The starting design was a 112-residue nanobody, and the prediction could not place it with any certainty on its target, a putative DNA-binding protein of the MmcQ/YjbR family from the Bacteroidota/Chlorobiota group.

Target sequence: MSVEEIQNICRQLPTVTEDIKWGHDLVFSVGEKMFCVVGLDQSPTTASFKVRDDEFEEISNSPGFKPAPYVARYKWVLIEDVNKMKKADWEKYLLQSYELVKNKLPLKVRK

Starting nanobody: EVQLVESGGGLVQAGGSLRLSCVASGIDDDLIFMAWYRQPPGNERDWVATIPGDRISYADSVKGRFTVSRDNAKNTLYLQMNSLEPEDTATYYCWDPFLAIWGQGTLVTVSS

Modelled complex:
């Protein structure tokens, strides 16, 4: 997967914005909430996205993945090399992250 | 409810220093990833600095003059601003990009 292919997937989703944030990350958002972050300054290129609670532990402990630094409490994972996942899986997980963020799942509940 | 509150702004002469604070309430966890932005009068918000995990970064216009830090025991993020210039005049905001929450802002005015 290239950065351009990730961009193409995200641009097909309704109301997605993309932006370079903090000088080095390509960020895709819906409703001003981020759902995918691509580390453009990393070699190999990394990405982070939100997953479901019930899959977080399995995915984040899988080879080539880890809990996303600083935001694992929100169930974000980091893939250490964007080439470690096939295009079909990217399409699935990017859509899933987008929907999780857009729908404001109960895991963001107060108290 | 999670809230972010900035403070420490004011009027300062060029060459002077200020320290801004951003206090998070309603969060039991550490402040791990936050950003400072600023909005000069009549302009869009611009990124200033990010404090995060292992990738502290600054906008080129503030490198060497501004330093971010945090005090997790107080849930507080700091922006130390030195060698201030009139172009640094702006309302400064802290922002949590994952909750999509902004503070209300603190005004910094730097006079010649």
């Amino acid at each position: 997967m290239s950065v351009e292919e990730i961009q193409n997937i995200c641009r097909q989703l309704p109301t997605v914005t993309e932006d370079i944030k903090w000088g080095h990350d390509l960020v895709f958002s819906v409703g001003e909430k981020m759902f995918c972050v691509v580390g453009l300054d990393q070699s190999p290129t990394t990405a982070s996205f939100k997953v479901r609670d019930d899959e977080f532990e399995e995915i984040s402990n899988s080879p080539g993945f880890k809990p996303a630094p600083y935001v694992a409490r929100y169930k974000w994972v980091l893939i250490e090399d964007v080439n470690k996942m096939k295009k079909a899986d990217w399409e699935k997980y990017l859509l899933q992250s987008y929907e999780l963020v857009k729908n404001k799942l109960p895991l963001k509940v107060r108290k | 409810e999670v809230q972010l509150v900035e403070s420490g702004g004011g009027l300062v002469q060029a060459g002077g220093s200020l320290r801004l604070s951003c206090v998070a309430s309603g969060i039991d966890d550490d402040l791990i990833f936050m950003a400072w932005y600023r909005q000069p009068p009549g302009n869009e918000r611009d990124w200033v600095a990010t404090i995060p995990g292992d990738r502290i970064s600054y906008a080129d216009s503030v490198k060497g003059r501004f330093t971010v830090s945090r005090d997790n025991a107080k849930n507080t993020l700091y922006l130390q601003m030195n060698s201030l210039e009139p172009e640094d005049t702006a309302t400064y905001y802290c922002w949590d990009p994952f909750l999509a929450i902004w503070g209300q802002g603190t005004l910094v005015t730097v006079s010649s």

All structures and binding effects here were computed, and experiments would be needed to confirm them. Residues are numbered sequentially along each chain, not by an antibody scheme. Each candidate was made by swapping nanobody residues in the reference, the best design up to that point.

## Candidate 1: position 97

P97K, in CDR3, was predicted to impair binding. It exchanged a compact, rigid ring for a long, positively charged side chain. Neither version had a dependable placement, so there were no contacts to explain the loss.

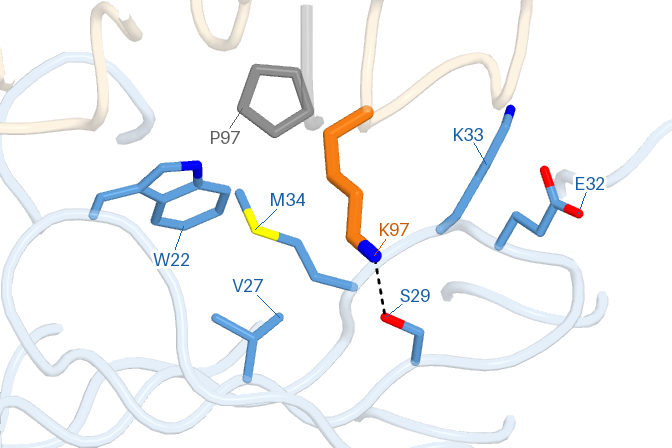
P97K is shown with target W22, E32, K33 and M34, with the old side chain in gray, the new one in orange and target residues in blue. In every panel, a dashed line is a polar contact in that particular model; some don't hold up in repeat predictions, and the text doesn't count them.

## Candidate 2: positions 29 and 98

D29T in CDR1 and F98L in CDR3 together scored below the reference. One removed a negative charge and the other an aromatic ring. The nanobody still had no settled position, and the two effects could not be separated.

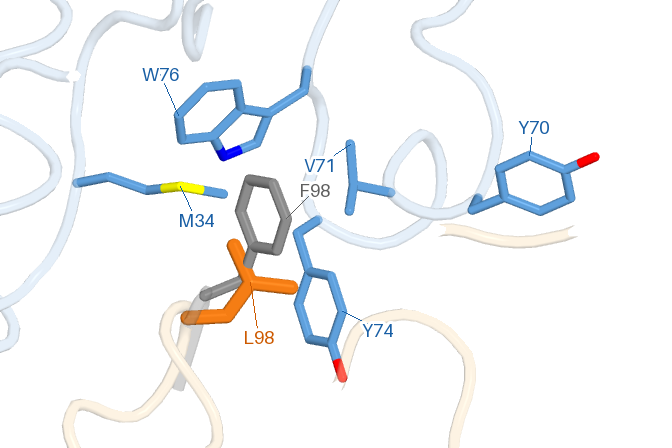
F98L is shown with target M34, V71, Y74 and W76.

## Candidate 3: positions 33, 52 and 99

F33L, P52T and L99P, one swap in each CDR, gave a predicted loss. They removed an aromatic ring and shifted backbone rigidity from CDR2 to CDR3. With placement still uncertain, the cause was unclear, and the starting design remained the reference.

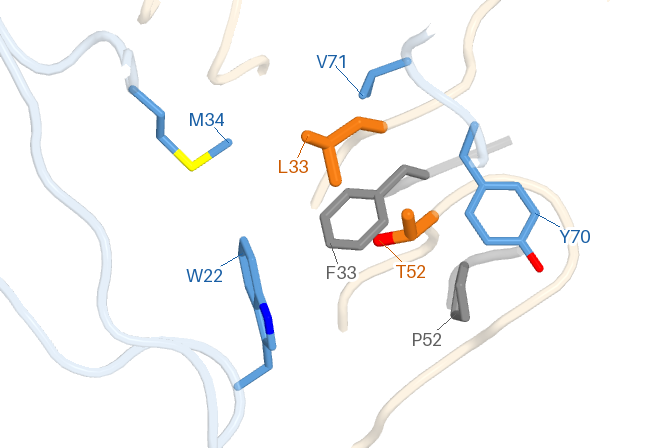
F33L and P52T are shown with target W22, M34, Y70 and V71.

## Candidate 4: positions 30 and 99

D30G in CDR1 and L99D in CDR3 were predicted to improve binding. For the first time, the nanobody took up a well-defined position. Its D99 packed against target Y74 and hydrogen-bonded to it, something a carboxylate can do and leucine's side chain cannot. G30 made no consistent contact, though it may have freed the loop, so the credit belonged to the pair. Both swaps entered the reference.

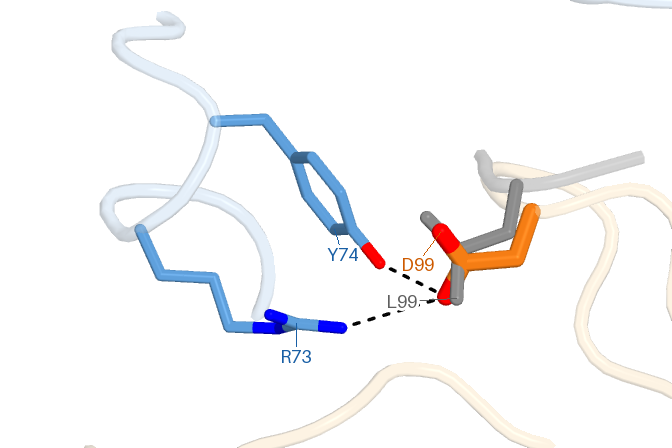
L99D is shown with target R73 and Y74.

## Candidate 5: positions 52, 54 and 98

The combination of P52F and D54L in CDR2 with F98M in CDR3 was predicted to be damaging. In the reference, binder P52 had grazed target W22, H24 and Y70, and D54 had brushed Y70. Binder F98 had rested against a hydrophobic patch formed by target M34, V71, Y74 and W76. The candidate could no longer be placed reliably, leaving the responsible swap unknown.

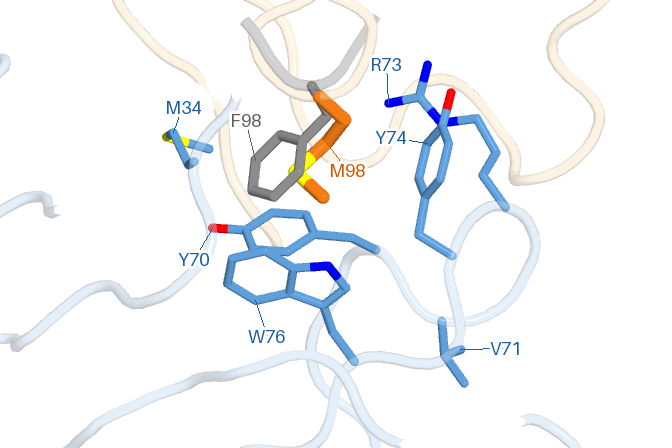
F98M is shown with target M34, V71, Y74 and W76.

## Candidate 6: positions 55, 57 and 98

R55Y and S57Y in CDR2, together with F98M, scored below the reference. Binder R55 had formed salt bridges with target D25 and D41, hydrogen-bonded to H24 and lain against Q42. Binder S57 had hydrogen-bonded to the backbone of target W22. The placement became uncertain, perhaps because bulky, neutral tyrosines could not reproduce this polar network.

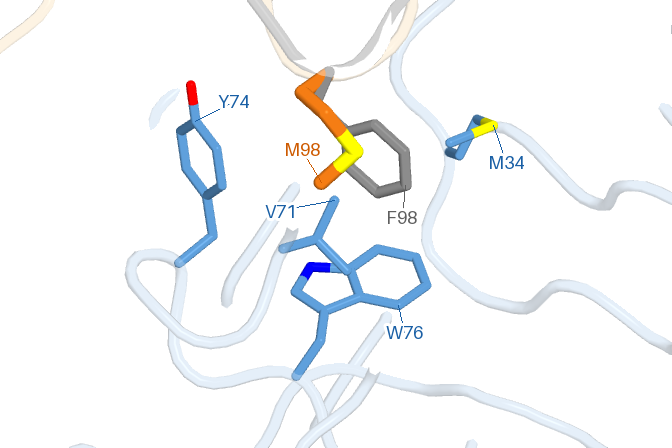
F98M is shown beside target M34, V71, Y74 and W76.

## Candidate 7: positions 52, 57 and 98

P52F, S57D and F98M brought a large predicted gain. Binder F52 packed on target Y70, which proline had only grazed. D57 hydrogen-bonded to target H24, replacing serine's bond to the W22 backbone. M98 kept hold of target V71, Y74 and W76 but no longer packed on M34.

Elsewhere, binder D29 gained a salt bridge with target R73, binder I32 met Y70, and binder F33 met M34. Binder W47 lost its contact with target G23, R55 its salt bridge with D25, and P97 its packing on M34.

Candidate 5 had also carried P52F and F98M, so that pair did not guarantee a gain. The difference lay in adding S57D, keeping D54, or both. All three swaps were carried forward.

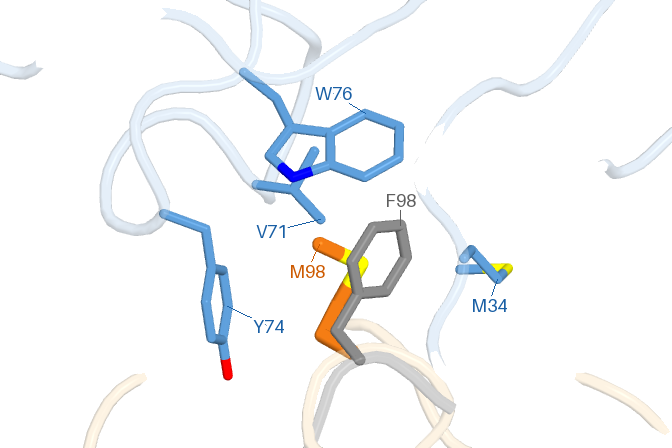
F98M is shown among target M34, V71, Y74 and W76.

## Candidate 8: positions 33, 50 and 100

F33K, T50V and A100M, spread across the three CDRs, scored far below the reference. Binder F33 had packed against target W22, M34 and V71, T50 against W22, and A100 against target E32 and K33. No reliable placement remained. Putting a charge among hydrophobic residues was a plausible cause, but so were the loss of threonine's hydroxyl and crowding by methionine.

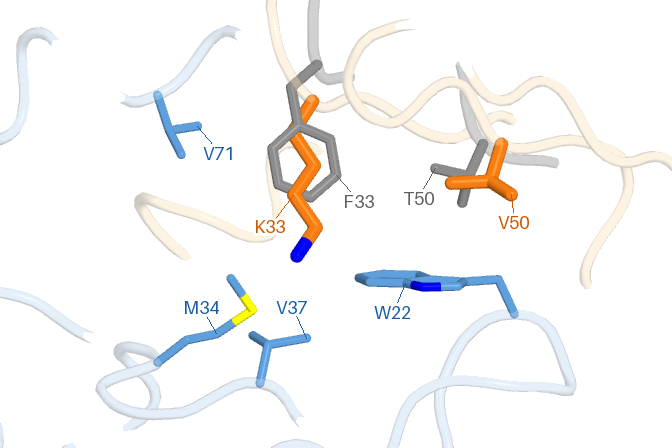
F33K and T50V are shown with target W22, M34 and V71.

## Candidate 9: positions 33, 98 and 99

F33Y, M98L and D99E were predicted to impair binding severely. Each was chemically conservative, adding a hydroxyl, a branch or a methylene group. Yet each altered a residue that engaged the target: F33 at W22, M34 and V71, M98 at V71, Y74 and W76, and D99 at Y74. The complex became ill-defined, suggesting that at least one of these sites depended on exact shape.

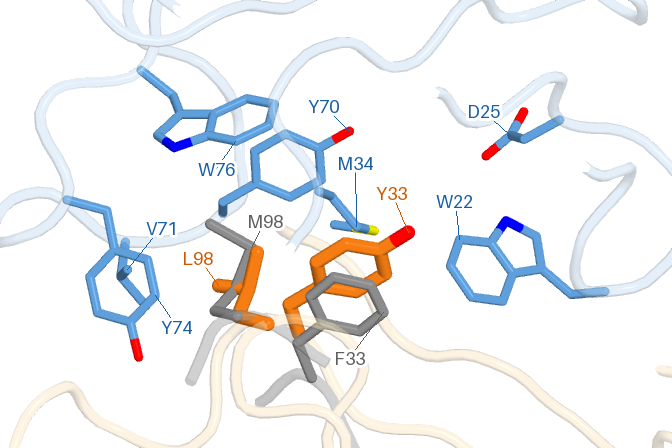
M98L and F33Y are shown with target W22, M34, V71, Y74 and W76.

## Candidate 10: position 97

On its own, P97V was predicted to be advantageous. Proline had packed on target W22, and valine kept that contact while also reaching M34. A small, branched hydrophobic side chain probably filled this space better, whereas the long, charged lysine had scored below proline in the starting design. V97 joined the reference.

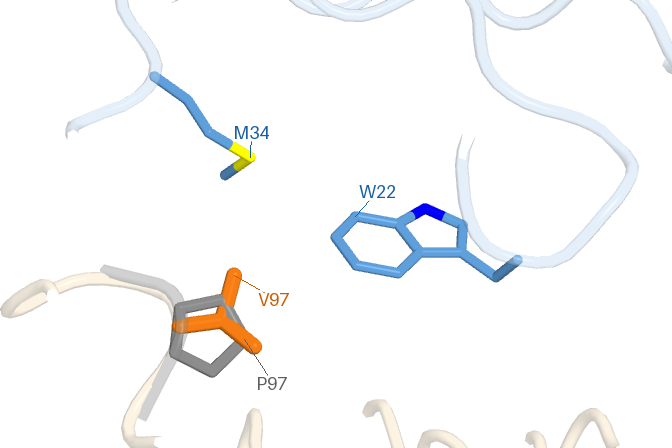
P97V is shown with target W22 and M34.

## Candidate 11: positions 28, 33 and 53

A large predicted loss followed D28K and F33H in CDR1, combined with G53N in CDR2. Binder D28 had formed a salt bridge with target R73, F33 had packed on W22 and M34, and G53 had lightly touched Y70. The candidate had no dependable placement. Reversing the charge beside an arginine, making the ring more polar and restricting a glycine's backbone could each have contributed.

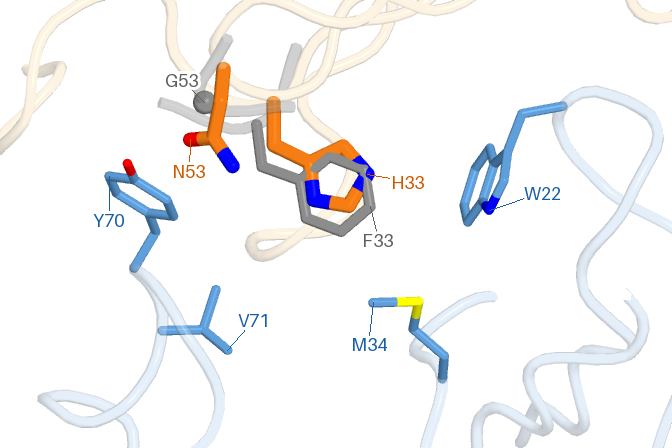
F33H and G53N are shown with target W22, M34, Y70 and V71.

## Candidate 12: positions 29, 32 and 56

With D29E and I32E in CDR1 and I56T in CDR2, the design scored above the reference. Binder E29 still packed on target R73 but lacked aspartate's salt bridge. Binder E32 lay against target Y70 as isoleucine had, and position 56 made no lasting contact in either form. Binder W102 also lost a hydrogen bond to target E32. The contacts therefore did not explain the predicted gain. All three swaps were kept.

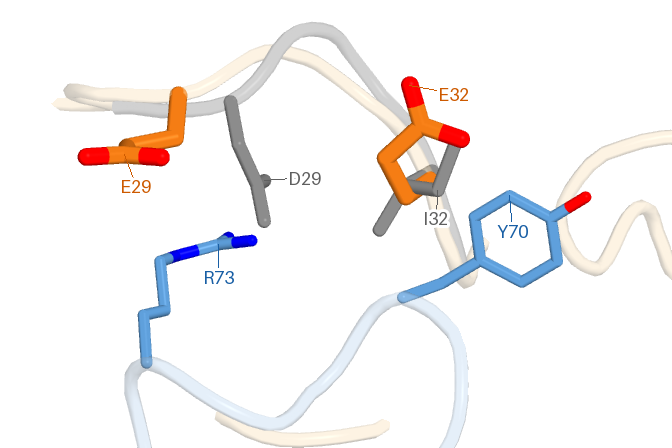
D29E and I32E are shown with target Y70 and R73.

## Candidate 13: position 97

V97L alone was predicted to be highly damaging. Valine had fitted against target W22 and M34, but with leucine the nanobody lost its defined position. Both side chains are hydrophobic, so leucine's extra length and different branching were the likely problem. Taken with proline and lysine, this suggested a closely fitted space.

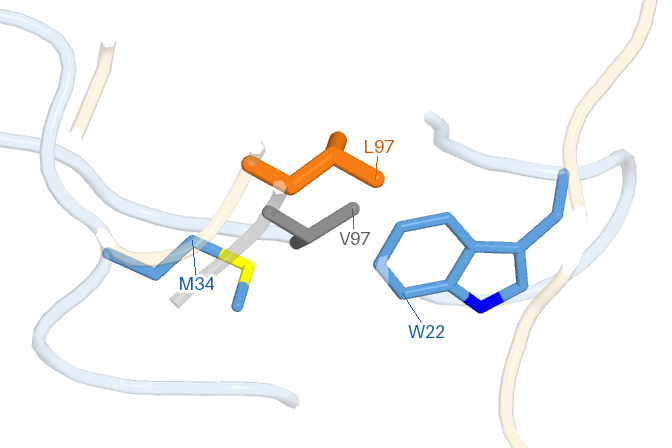
V97L is shown with target W22 and M34.

## Candidate 14: position 55

R55Y, this time by itself, produced a large predicted loss. Arginine had packed against and hydrogen-bonded to target H24 while forming a salt bridge with D41. With tyrosine, no trustworthy placement was found. Tyrosine can pack and hydrogen-bond but carries no positive charge, so arginine's charge and reach probably mattered. This swap may also have contributed to the result for candidate 6.

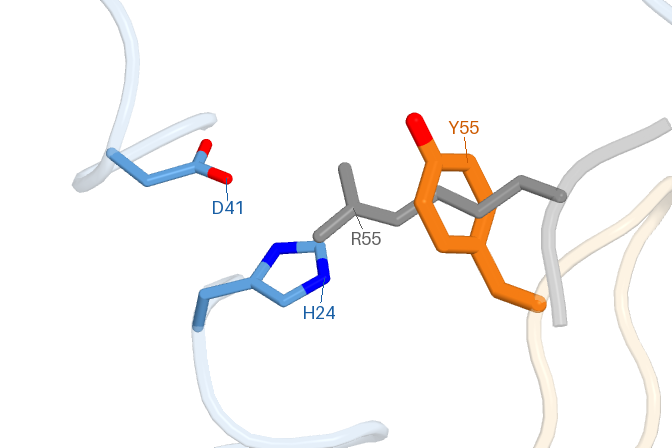
R55Y is shown with target H24 and D41.

## Candidate 15: positions 50 and 52

T50S and F52W, both in CDR2, scored far below the reference. The nanobody stayed in a defined position. Its W52 still packed on target Y70 and added a hydrogen bond to the P69 backbone, while D57 gained packing on target W22. However, S50, lacking threonine's methyl group, only skimmed W22. Looser packing there or strain from the larger ring may have outweighed the new contacts.

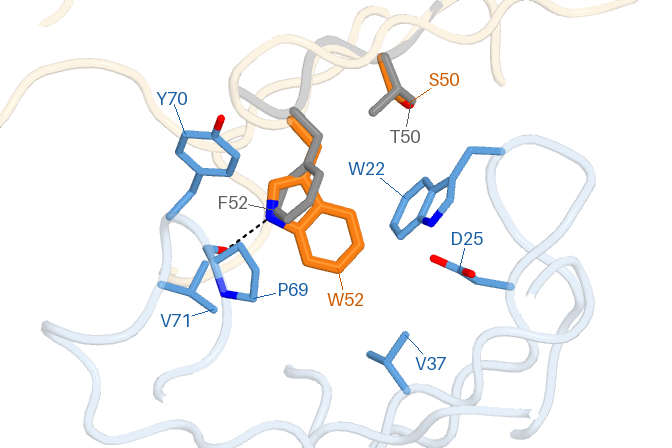
F52W and T50S are shown with target W22, P69, Y70 and V71.

## Candidate 16: positions 30, 53 and 98

G30Y, G53R and M98N, one in each CDR, were predicted to impair binding greatly. Binder G30 and G53 had made only glancing contact with target R73 and Y70, respectively, while M98 had packed on V71, Y74 and W76. The placement became unreliable. Large side chains may not have fitted where the glycines sat, and short, polar asparagine was probably a poor match for the hydrophobic patch.

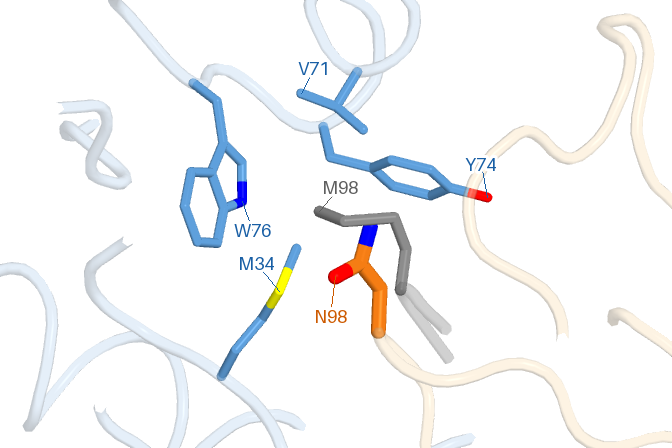
M98N is shown with target M34, V71, Y74 and W76.

## What this target wants

Candidate 12 was the best design overall, with a confidently modelled interface and a large predicted gain over the start. It carried D29E, D30G, I32E, P52F, I56T, S57D, P97V, F98M and L99D.

Final nanobody: EVQLVESGGGLVQAGGSLRLSCVASGIDEGLEFMAWYRQPPGNERDWVATIFGDRTDYADSVKGRFTVSRDNAKNTLYLQMNSLEPEDTATYYCWDVMDAIWGQGTLVTVSS

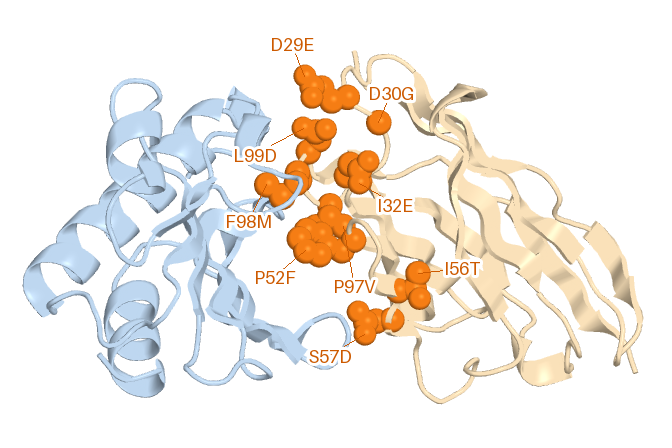
The final complex is shown with the target in pale blue, the binder in pale orange and side chains that differ from the start as orange spheres.

The predictions favored closely fitted packing around target W22, supplied by binder F33, T50, V97 and framework W47, with F33 and V97 also covering M34. Binder M98 offered a flexible hydrophobic side chain to target V71, Y74 and W76, and F52 an aromatic ring to Y70. Binder W95 and A100 packed on target E32, with A100 also meeting K33.

Among polar contacts, the favored design paired positively charged R55 with target H24 and D41, and used short aspartates at 57 and 99 to hydrogen-bond to H24 and Y74. In CDR1, binder E29 and E32 lay against target R73 and Y70.

The firmest lessons came from single swaps: the predictions favored valine at 97 over proline or leucine, disfavored lysine there, and preferred arginine to tyrosine at 55. More tentatively, because these changes came only in combinations, they argued against replacing F33, T50 or the glycines at 30 and 53, enlarging F52, lengthening D99, reversing the charge of D28, or putting leucine or asparagine at 98.